Interviewer: What is the target?

Designer: A putative heme NO binding protein from Alcanivoracaceae, possibly just one domain of it.

Interviewer: And the site?

Designer: A mostly helical surface, with nonpolar side chains bordered by loops and charged residues. Every structure and outcome we discuss is computed, not measured.

Interviewer: The target sequence is: MHGVILAHLRHFVTDRYGQSVWDDVNHRAGLTDCLHVPIQLYPDSHLEDLVAALQSVTGLHRDDLLEEFGAWVIPPLINMYRAMIPREWDAVAFLLNVEERIHQRVIRLKNPEATPPRIDVRELEPRVLQVEYRSHRDLSLLALGCVHGVAAFYGEKVEILESEQVDGGVRRFVVRLEPAA

The starting binder, a 67-residue minibinder with two helices, is: SSSSSWFSLALFSFFFGFAYALLEIRIERLRERRARGEGDEEDDEELEDLEAMLAEMEEEFEEFLSQ

Predicted structure:
Amino acid sequence: MHGVILAHLRHFVTDRYGQSVWDDVNHRAGLTDCLHVPIQLYPDSHLEDLVAALQSVTGLHRDDLLEEFGAWVIPPLINMYRAMIPREWDAVAFLLNVEERIHQRVIRLKNPEATPPRIDVRELEPRVLQVEYRSHRDLSLLALGCVHGVAAFYGEKVEILESEQVDGGVRRFVVRLEPAA
Amino acid sequence: SSSSSWFSLALFSFFFGFAYALLEIRIERLRERRARGEGDEEDDEELEDLEAMLAEMEEEFEEFLSQ
């Protein structure tokens, strides 16, 4: 687990639920003596234990927490790269273009045995996207949270039209993006 | 390999993937401007810097996604 992800999770919990909740979550996960340095790798159990502890403290499901985290973290991340973003884009253009570039890079992986997770975005009709998450691990609600985050960056809102589990470890969402104001 | 690496990979791919994709798009737009005869010296300097940055990022991305 990359330490930058764990550091962002700490900031999310502190910002959303407060320092005392973070201290409780960190204690329950058994990580009170652990400093997560952004450029270092840590066992994935750190994330799993922190999320499970947060679920116990808040009473929220893992998927709801992942969705909230994705929605929270994405707008500041996109803003860091704002100078590189074509000014004519809206949320739909961002999602379609960014997904296409990531997809093309994954296809060019030199290691034939690598099986990275896939996120496929496709416009079914104007402002209506199909988002498919393909992995042996269920982080589909983090992916949905990121869609909310991109929309929020552009002042748009997301309406979830469909959400279904498809065979083979695929989760499919159909979403509509519309200006919030 | 470990199952831990796959969980990290999924989450990291979201954050790192945005930066990679946006950098590649910026490079392409600068190359298109140059191909149309609209580029200037500042464009050429930015393009050199971004291409070097992309090469470094591609190496890291390959290693990360191959775990």

Each mutant is compared with the parent sequence, the best design so far. What does the binder substitution A19P do?

Designer: Ala19, in the first helix, rests against target Tyr81. The modelled interface improves, and this becomes the parent sequence. Proline keeps that contact while the binder shifts, bringing its Phe16 against target Ile119 and Cys146. Proline's constrained backbone may encourage the new seating.

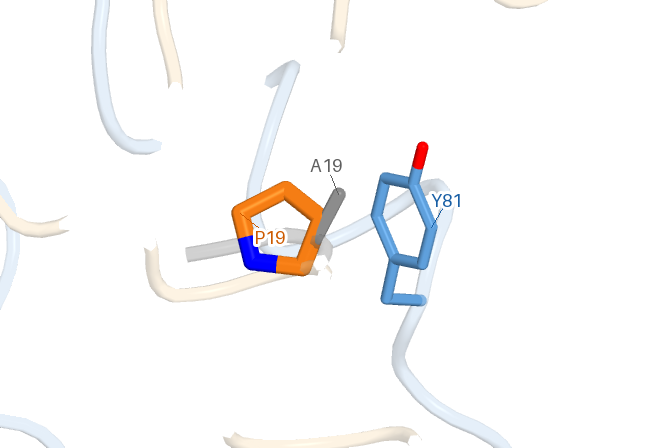
A19P beside target Tyr81, with the old side chain gray, the new one orange and target residues blue. These views use one predicted model apiece and draw its polar contacts as dashes; the text counts only contacts that most of the models share.

Interviewer: What about P19E with L23Q?

Designer: Binder Pro19 and Leu23 lie on target Tyr81 and Met84. The pair is predicted to be very harmful, leaving no reliable placement for the binder. Polar groups probably suit this greasy patch poorly, though either could be responsible.

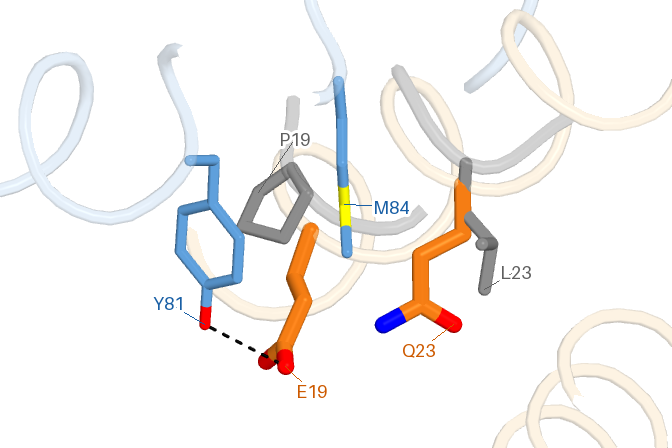
P19E and L23Q with target Tyr81 and Met84.

Interviewer: And L23M with F61L?

Designer: Leu23 touches target Met84, while Phe61, in the binder's second helix, touches target Arg105. The mutant is predicted to be harmless, but no better, so the parent sequence stays. Both replacements keep those partners, presumably because they remain nonpolar.

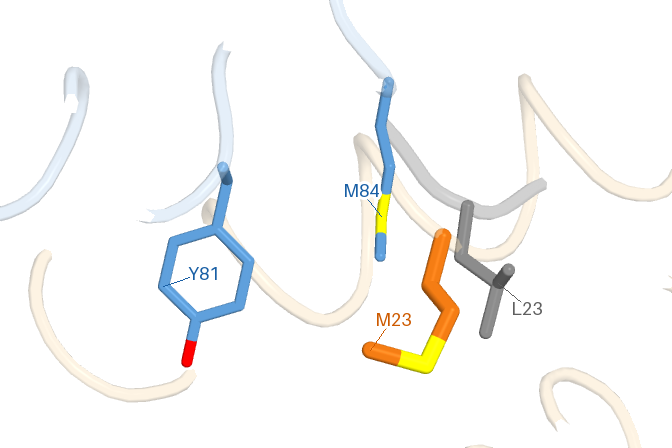
L23M near target Tyr81 and Met84.

Interviewer: How do F14E, P19L and I25Y fare together?

Designer: In the parent sequence, Phe14 meets target His2 and Ile5, Pro19 meets Tyr81, and Ile25 meets Trp89 and Arg101. The modelled interface deteriorates sharply, and the binder's position becomes uncertain. A buried charge or crowding by the larger residues could each explain it.

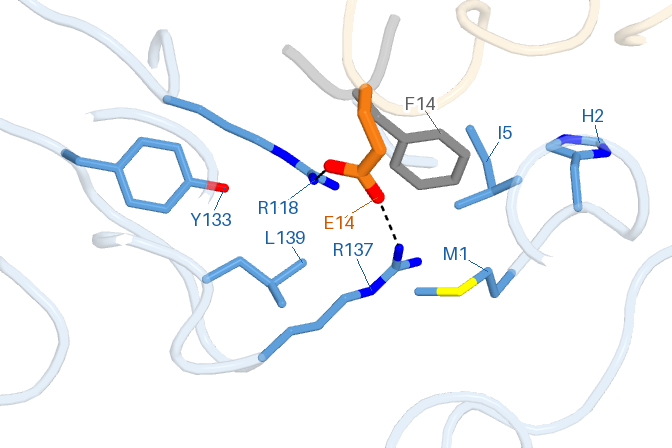
F14E near target His2, Ile5 and Leu139.

Interviewer: What happens with E28D and E58D?

Designer: Binder Glu28 forms a salt bridge with target Arg101, and Glu58 has a backbone hydrogen bond to target Arg105. Shortening both is predicted to stabilize the complex, and both carry forward. The binder shifts, Asp28 keeps its bridge, and Asp58 adds one to Arg105 while retaining the hydrogen bond. That extra charge pairing may explain the gain, but neither substitution is tested alone.

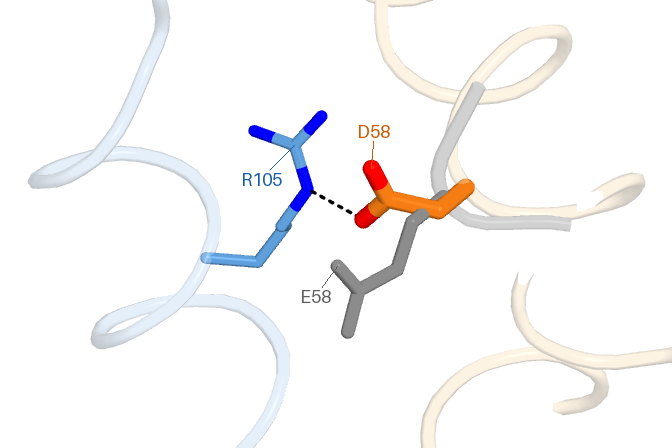
E58D beside target Arg105.

Interviewer: What about W6E with S8E?

Designer: Neither Trp6 nor Ser8, near the binder's N terminus, has a lasting target contact. This mutant is predicted to destabilize the complex severely. The binder moves, with Glu6 only grazing target Lys110 and Thr115. Glu8 hydrogen-bonds to the backbone of target Met1 but sits near target Asp44, so repulsion may contribute.

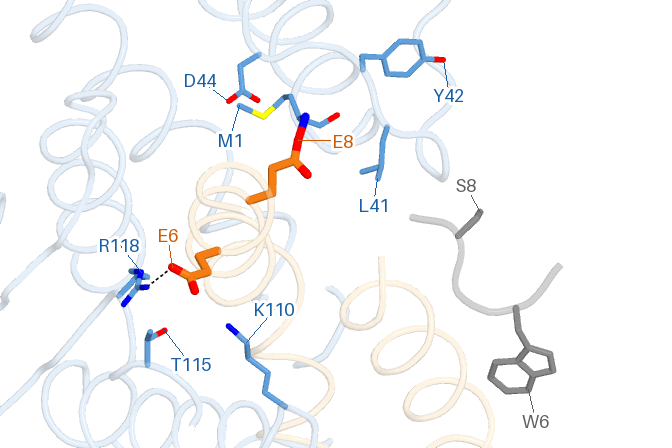
W6E and S8E near target Met1, Asp44, Lys110 and Thr115, with the old binder overlaid on the new pose.

Interviewer: And A21R with F61V?

Designer: Binder Ala21 sits against target Val98 and Arg101, and Phe61 against Arg105. The combination is predicted to be highly harmful, with no trustworthy binding arrangement. Arginine may be too large and too positive beside Arg101, although valine might also cover Arg105 poorly.

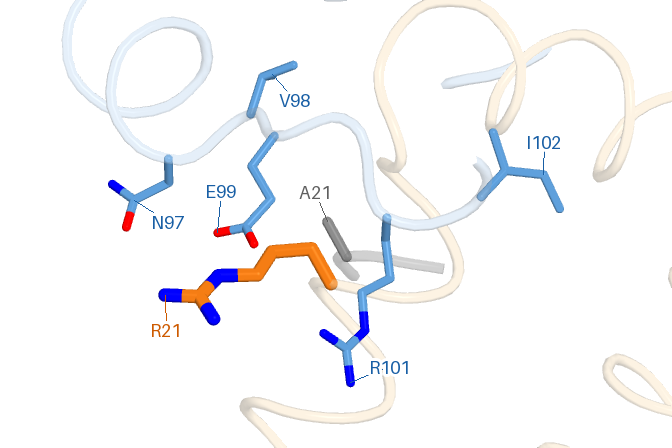
A21R near target Val98, Arg101 and Ile102.

Interviewer: What does S8E do alone?

Designer: Binder Ser8 has no consistent partner in this parent sequence. The modelled interface deteriorates, though less than when W6E accompanies it. The binder shifts and Glu8 finds no stable partner either, so the contacts leave the loss unexplained.

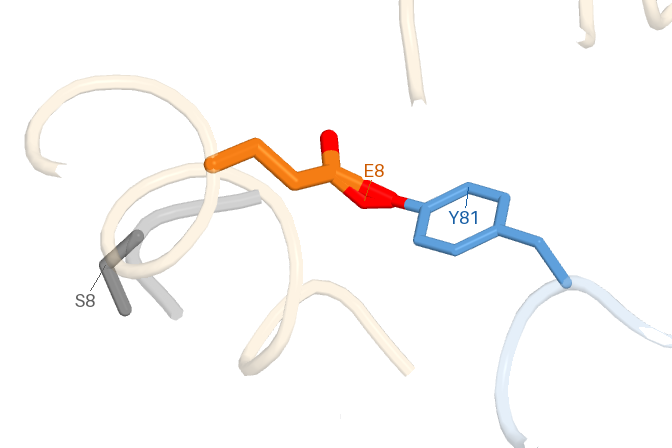
S8E with target Tyr81 drawn and the old binder overlaid on the new pose.

Interviewer: How about F18Y with A21K?

Designer: Binder Phe18 nestles among target Leu77, Ile78, Tyr81, Phe94 and Val98, with Ala21 against Val98 and Arg101. A large destabilization is predicted, and no dependable pose emerges. A buried hydroxyl could be costly, as could lysine beside Arg101. Both mutants with a long, positive residue at 21 fare badly, but each has a second substitution.

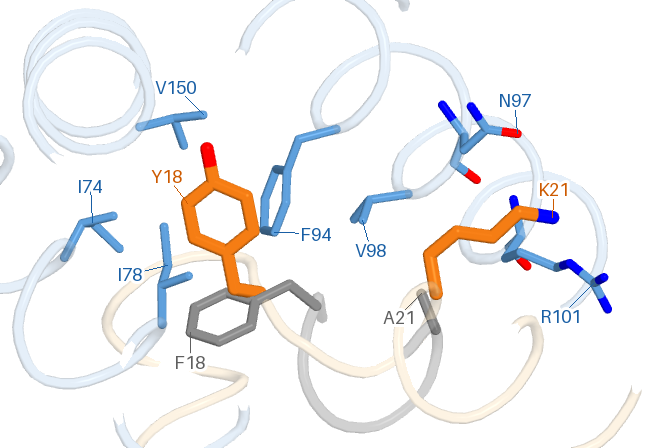
F18Y and A21K near target Ile78, Phe94, Val98 and Arg101, overlaid on the earlier pose.

Interviewer: And W6E with F7L?

Designer: Binder Trp6 and Phe7 both lack regular contact with the target. Replacing them is predicted to be helpful, giving a new parent sequence. Glu6 lies against target Ser135, His136 and Leu139 and hydrogen-bonds to the backbone of His136 and Arg137. Leu7 reaches target Leu47 and Leu66. Together they seem to anchor this end of the helix, and they show that Glu6 need not be harmful in itself.

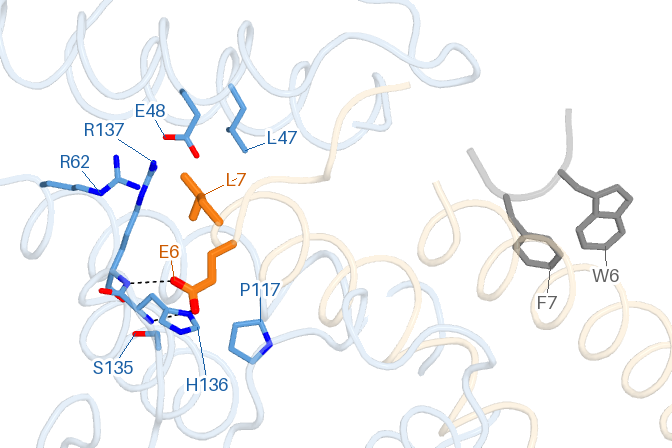
W6E and F7L near target Leu47, Ser135, His136 and Arg137, with the old binder overlaid on the new pose.

Interviewer: What comes of F12Y, L23V and L65F?

Designer: Binder Phe12 touches target His2, Leu23 touches Met84, and Leu65 touches Leu109. The modelled interface improves, so all three enter the parent sequence. Tyr12 hydrogen-bonds to the His2 backbone and extends to target Met1 and Ile5. Val23 adds target Tyr81. Phe65 adds target Pro116 and a backbone-to-backbone hydrogen bond with Glu113. A closer fit at several places is plausible, but the credit cannot be divided.

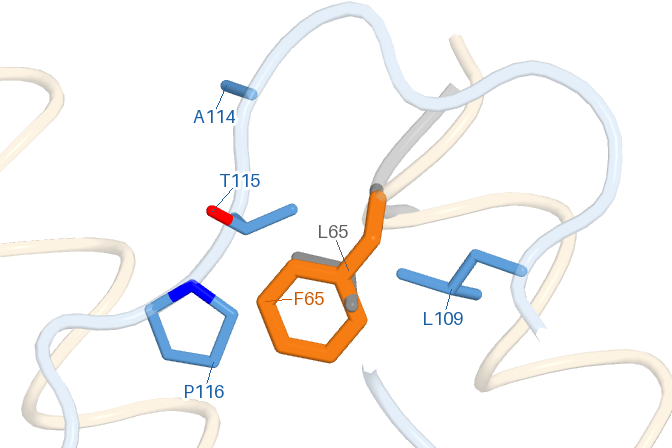
L65F near target Leu109 and Pro116.

Interviewer: What about F15L with I25V?

Designer: Binder Phe15 contacts target Ile5, His8 and Val73, and Ile25 contacts Pro86, Trp89 and Arg101. The modelled interface holds about level, and neither is adopted. Both smaller residues reach the same partners, suggesting some latitude in size.

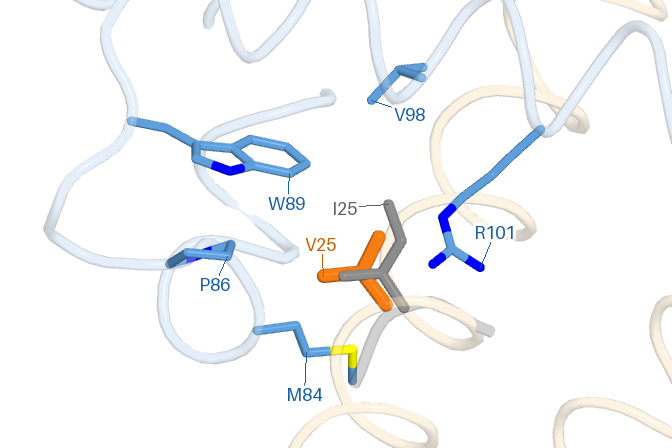
I25V near target Pro86, Trp89 and Arg101.

Interviewer: And F18V with R26M?

Designer: Binder Phe18 now fills a pocket of target Ile74, Ile78, Phe94, Val98, Ile102 and Cys146, while Arg26 leans on Met84. The pair is predicted to destabilize the complex. Met26 still meets Met84, but Val18 touches only target Leu77. The emptied pocket is the likelier cause, though it is not isolated.

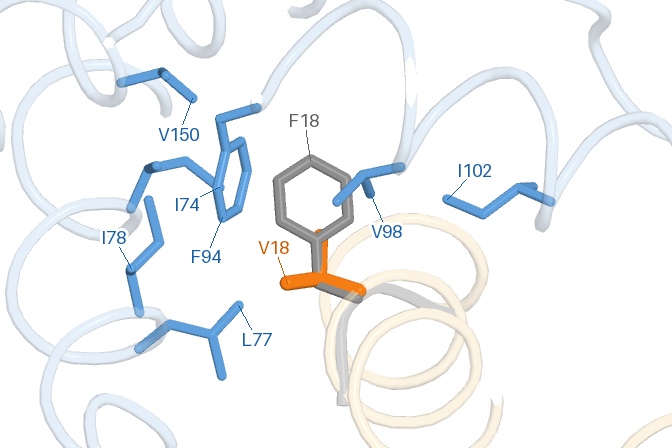
F18V among target Ile74, Leu77, Ile78, Phe94, Val98 and Ile102.

Interviewer: How do Y12F, I25R and F65L turn out?

Designer: Binder Tyr12 holds the target's N terminus, Ile25 lies on Pro86, Trp89 and Arg101, and Phe65 rests on Leu109 and Pro116. The modelled interface deteriorates greatly. The binder shifts, Phe12 loses its hold, and Leu65 keeps its packing but not the bond to target Glu113. Binder Glu6 also loses its bond to target His136. Arg25 keeps the old partners but brings a like charge to Arg101. Weakened anchors and repulsion may both matter.

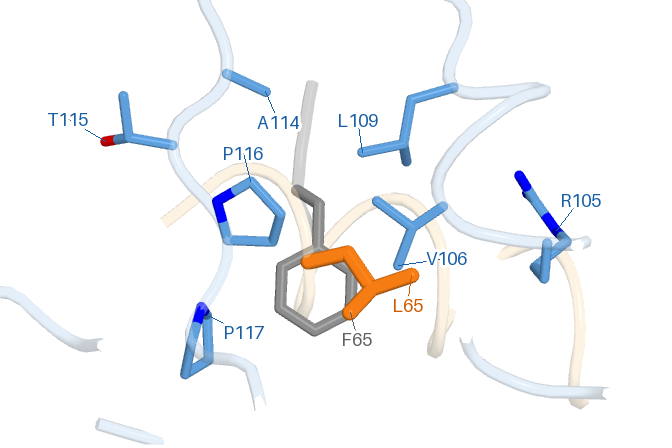
F65L near target Leu109 and Pro116.

Interviewer: What does I25V do by itself?

Designer: Binder Ile25 again starts on target Pro86, Trp89 and Arg101. Valine is predicted to be harmless, without enough benefit to keep. The contacts are unchanged, so isoleucine's extra carbon appears dispensable.

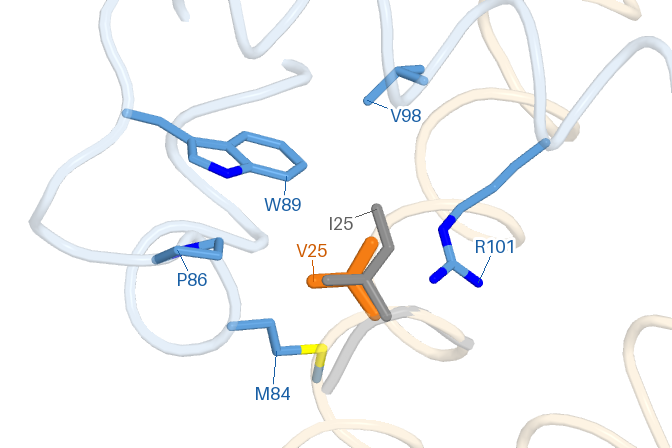
I25V beside target Pro86, Trp89 and Arg101.

Interviewer: And S2H together with I25V?

Designer: Binder Ser2 has no settled partner, and Ile25 has those just described. Predicted stability hardly changes, and the parent sequence stands. The new histidine stays free of the target and valine keeps its contacts. Binder Tyr12 loses its hydrogen bond, which suggests that this bond is not essential.

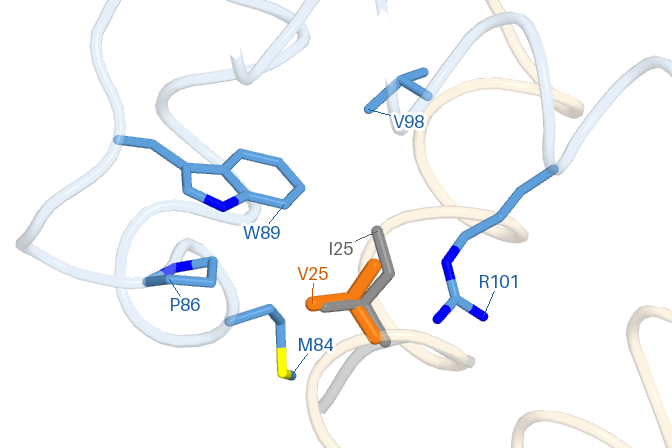
I25V from this pair, near target Pro86, Trp89 and Arg101.

Interviewer: What about S3P with F14V?

Designer: Binder Ser3 makes no persistent contact, whereas Phe14 touches target Ile74, Leu142 and Cys146. The mutant is predicted to be harmless, but does not replace the parent sequence. Pro3 remains unengaged and Val14 keeps only Cys146. New packing by binder Phe15 on target Phe69 may partly compensate.

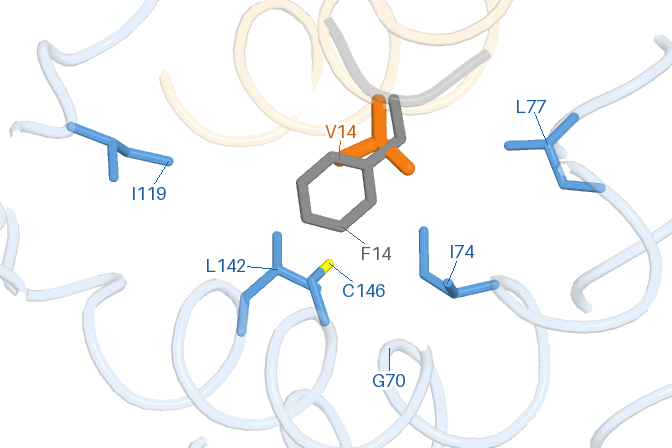
F14V near target Ile74, Leu142 and Cys146.

Interviewer: And L22E, I25V and R26Q?

Designer: Binder Leu22 sits among target Tyr81, Ile85 and Phe94, with Ile25 on Pro86, Trp89 and Arg101, and Arg26 on Met84. These are predicted to be severely harmful, and the binder cannot be placed with confidence. Since I25V alone is tolerated, I suspect the charge at 22 among nonpolar neighbors, though R26Q could contribute.

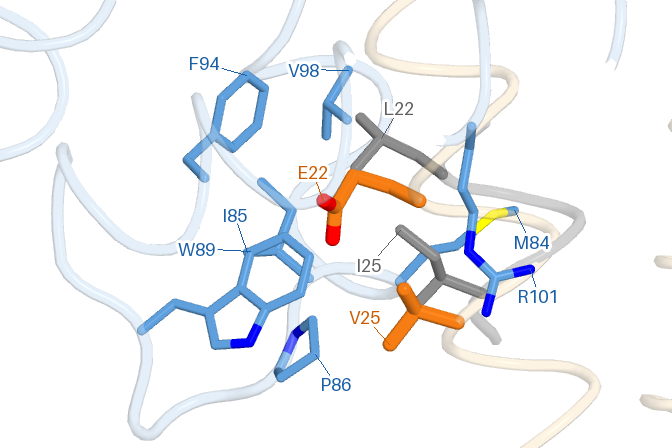
L22E and I25V near target Ile85, Pro86, Trp89 and Phe94, overlaid on the earlier pose.

Interviewer: Which design is best overall?

Designer: The one carrying W6E, F7L, F12Y, A19P, L23V, E28D, E58D and L65F. Its modelled interface is confidently placed and far better than the starting one. Its sequence is: SSSSSELSLALYSFFFGFPYALVEIRIDRLRERRARGEGDEEDDEELEDLEAMLAEMDEEFEEFFSQ

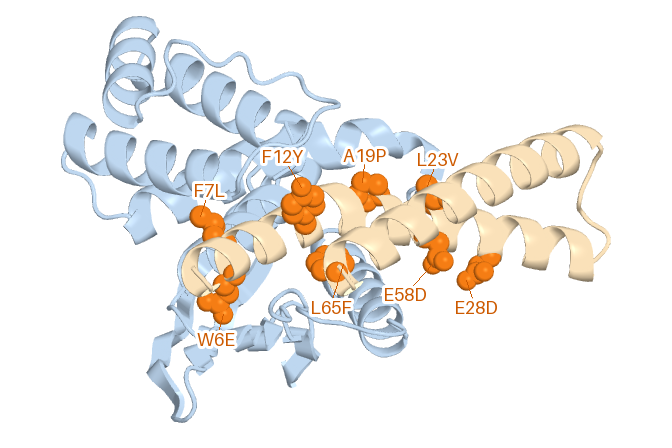
The final complex, with the target pale blue, the binder pale orange and side chains that differ from the start as orange spheres.

Interviewer: So what does this target want from a binder?

Designer: The predictions favor a nonpolar face on the first helix. Binder Phe18 fills the pocket around target Ile78, Phe94 and Val98, supported by Leu22 and a small Ala21. Pro19 and Val23 cover target Tyr81 and Met84. Binder positions 14, 15 and 25 tolerate smaller nonpolar side chains.

Around that core, they favor acids at binder positions 24, 28, 58 and 62, facing target Arg101 and Arg105. Near the N terminus, the favored set is Glu6 bonding to the backbone of target His136 and Arg137, Leu7 against Leu47 and Leu66, and Tyr12 by His2. On the second helix, Phe61 and Phe65 cover target Leu109.

They disfavor glutamate at binder position 8. With less certainty, because those substitutions come in combinations, they also argue against shrinking Phe18 or adding a hydroxyl to it, acids at 14, 19 or 22, and long positive side chains at 21 or 25 beside target Arg101.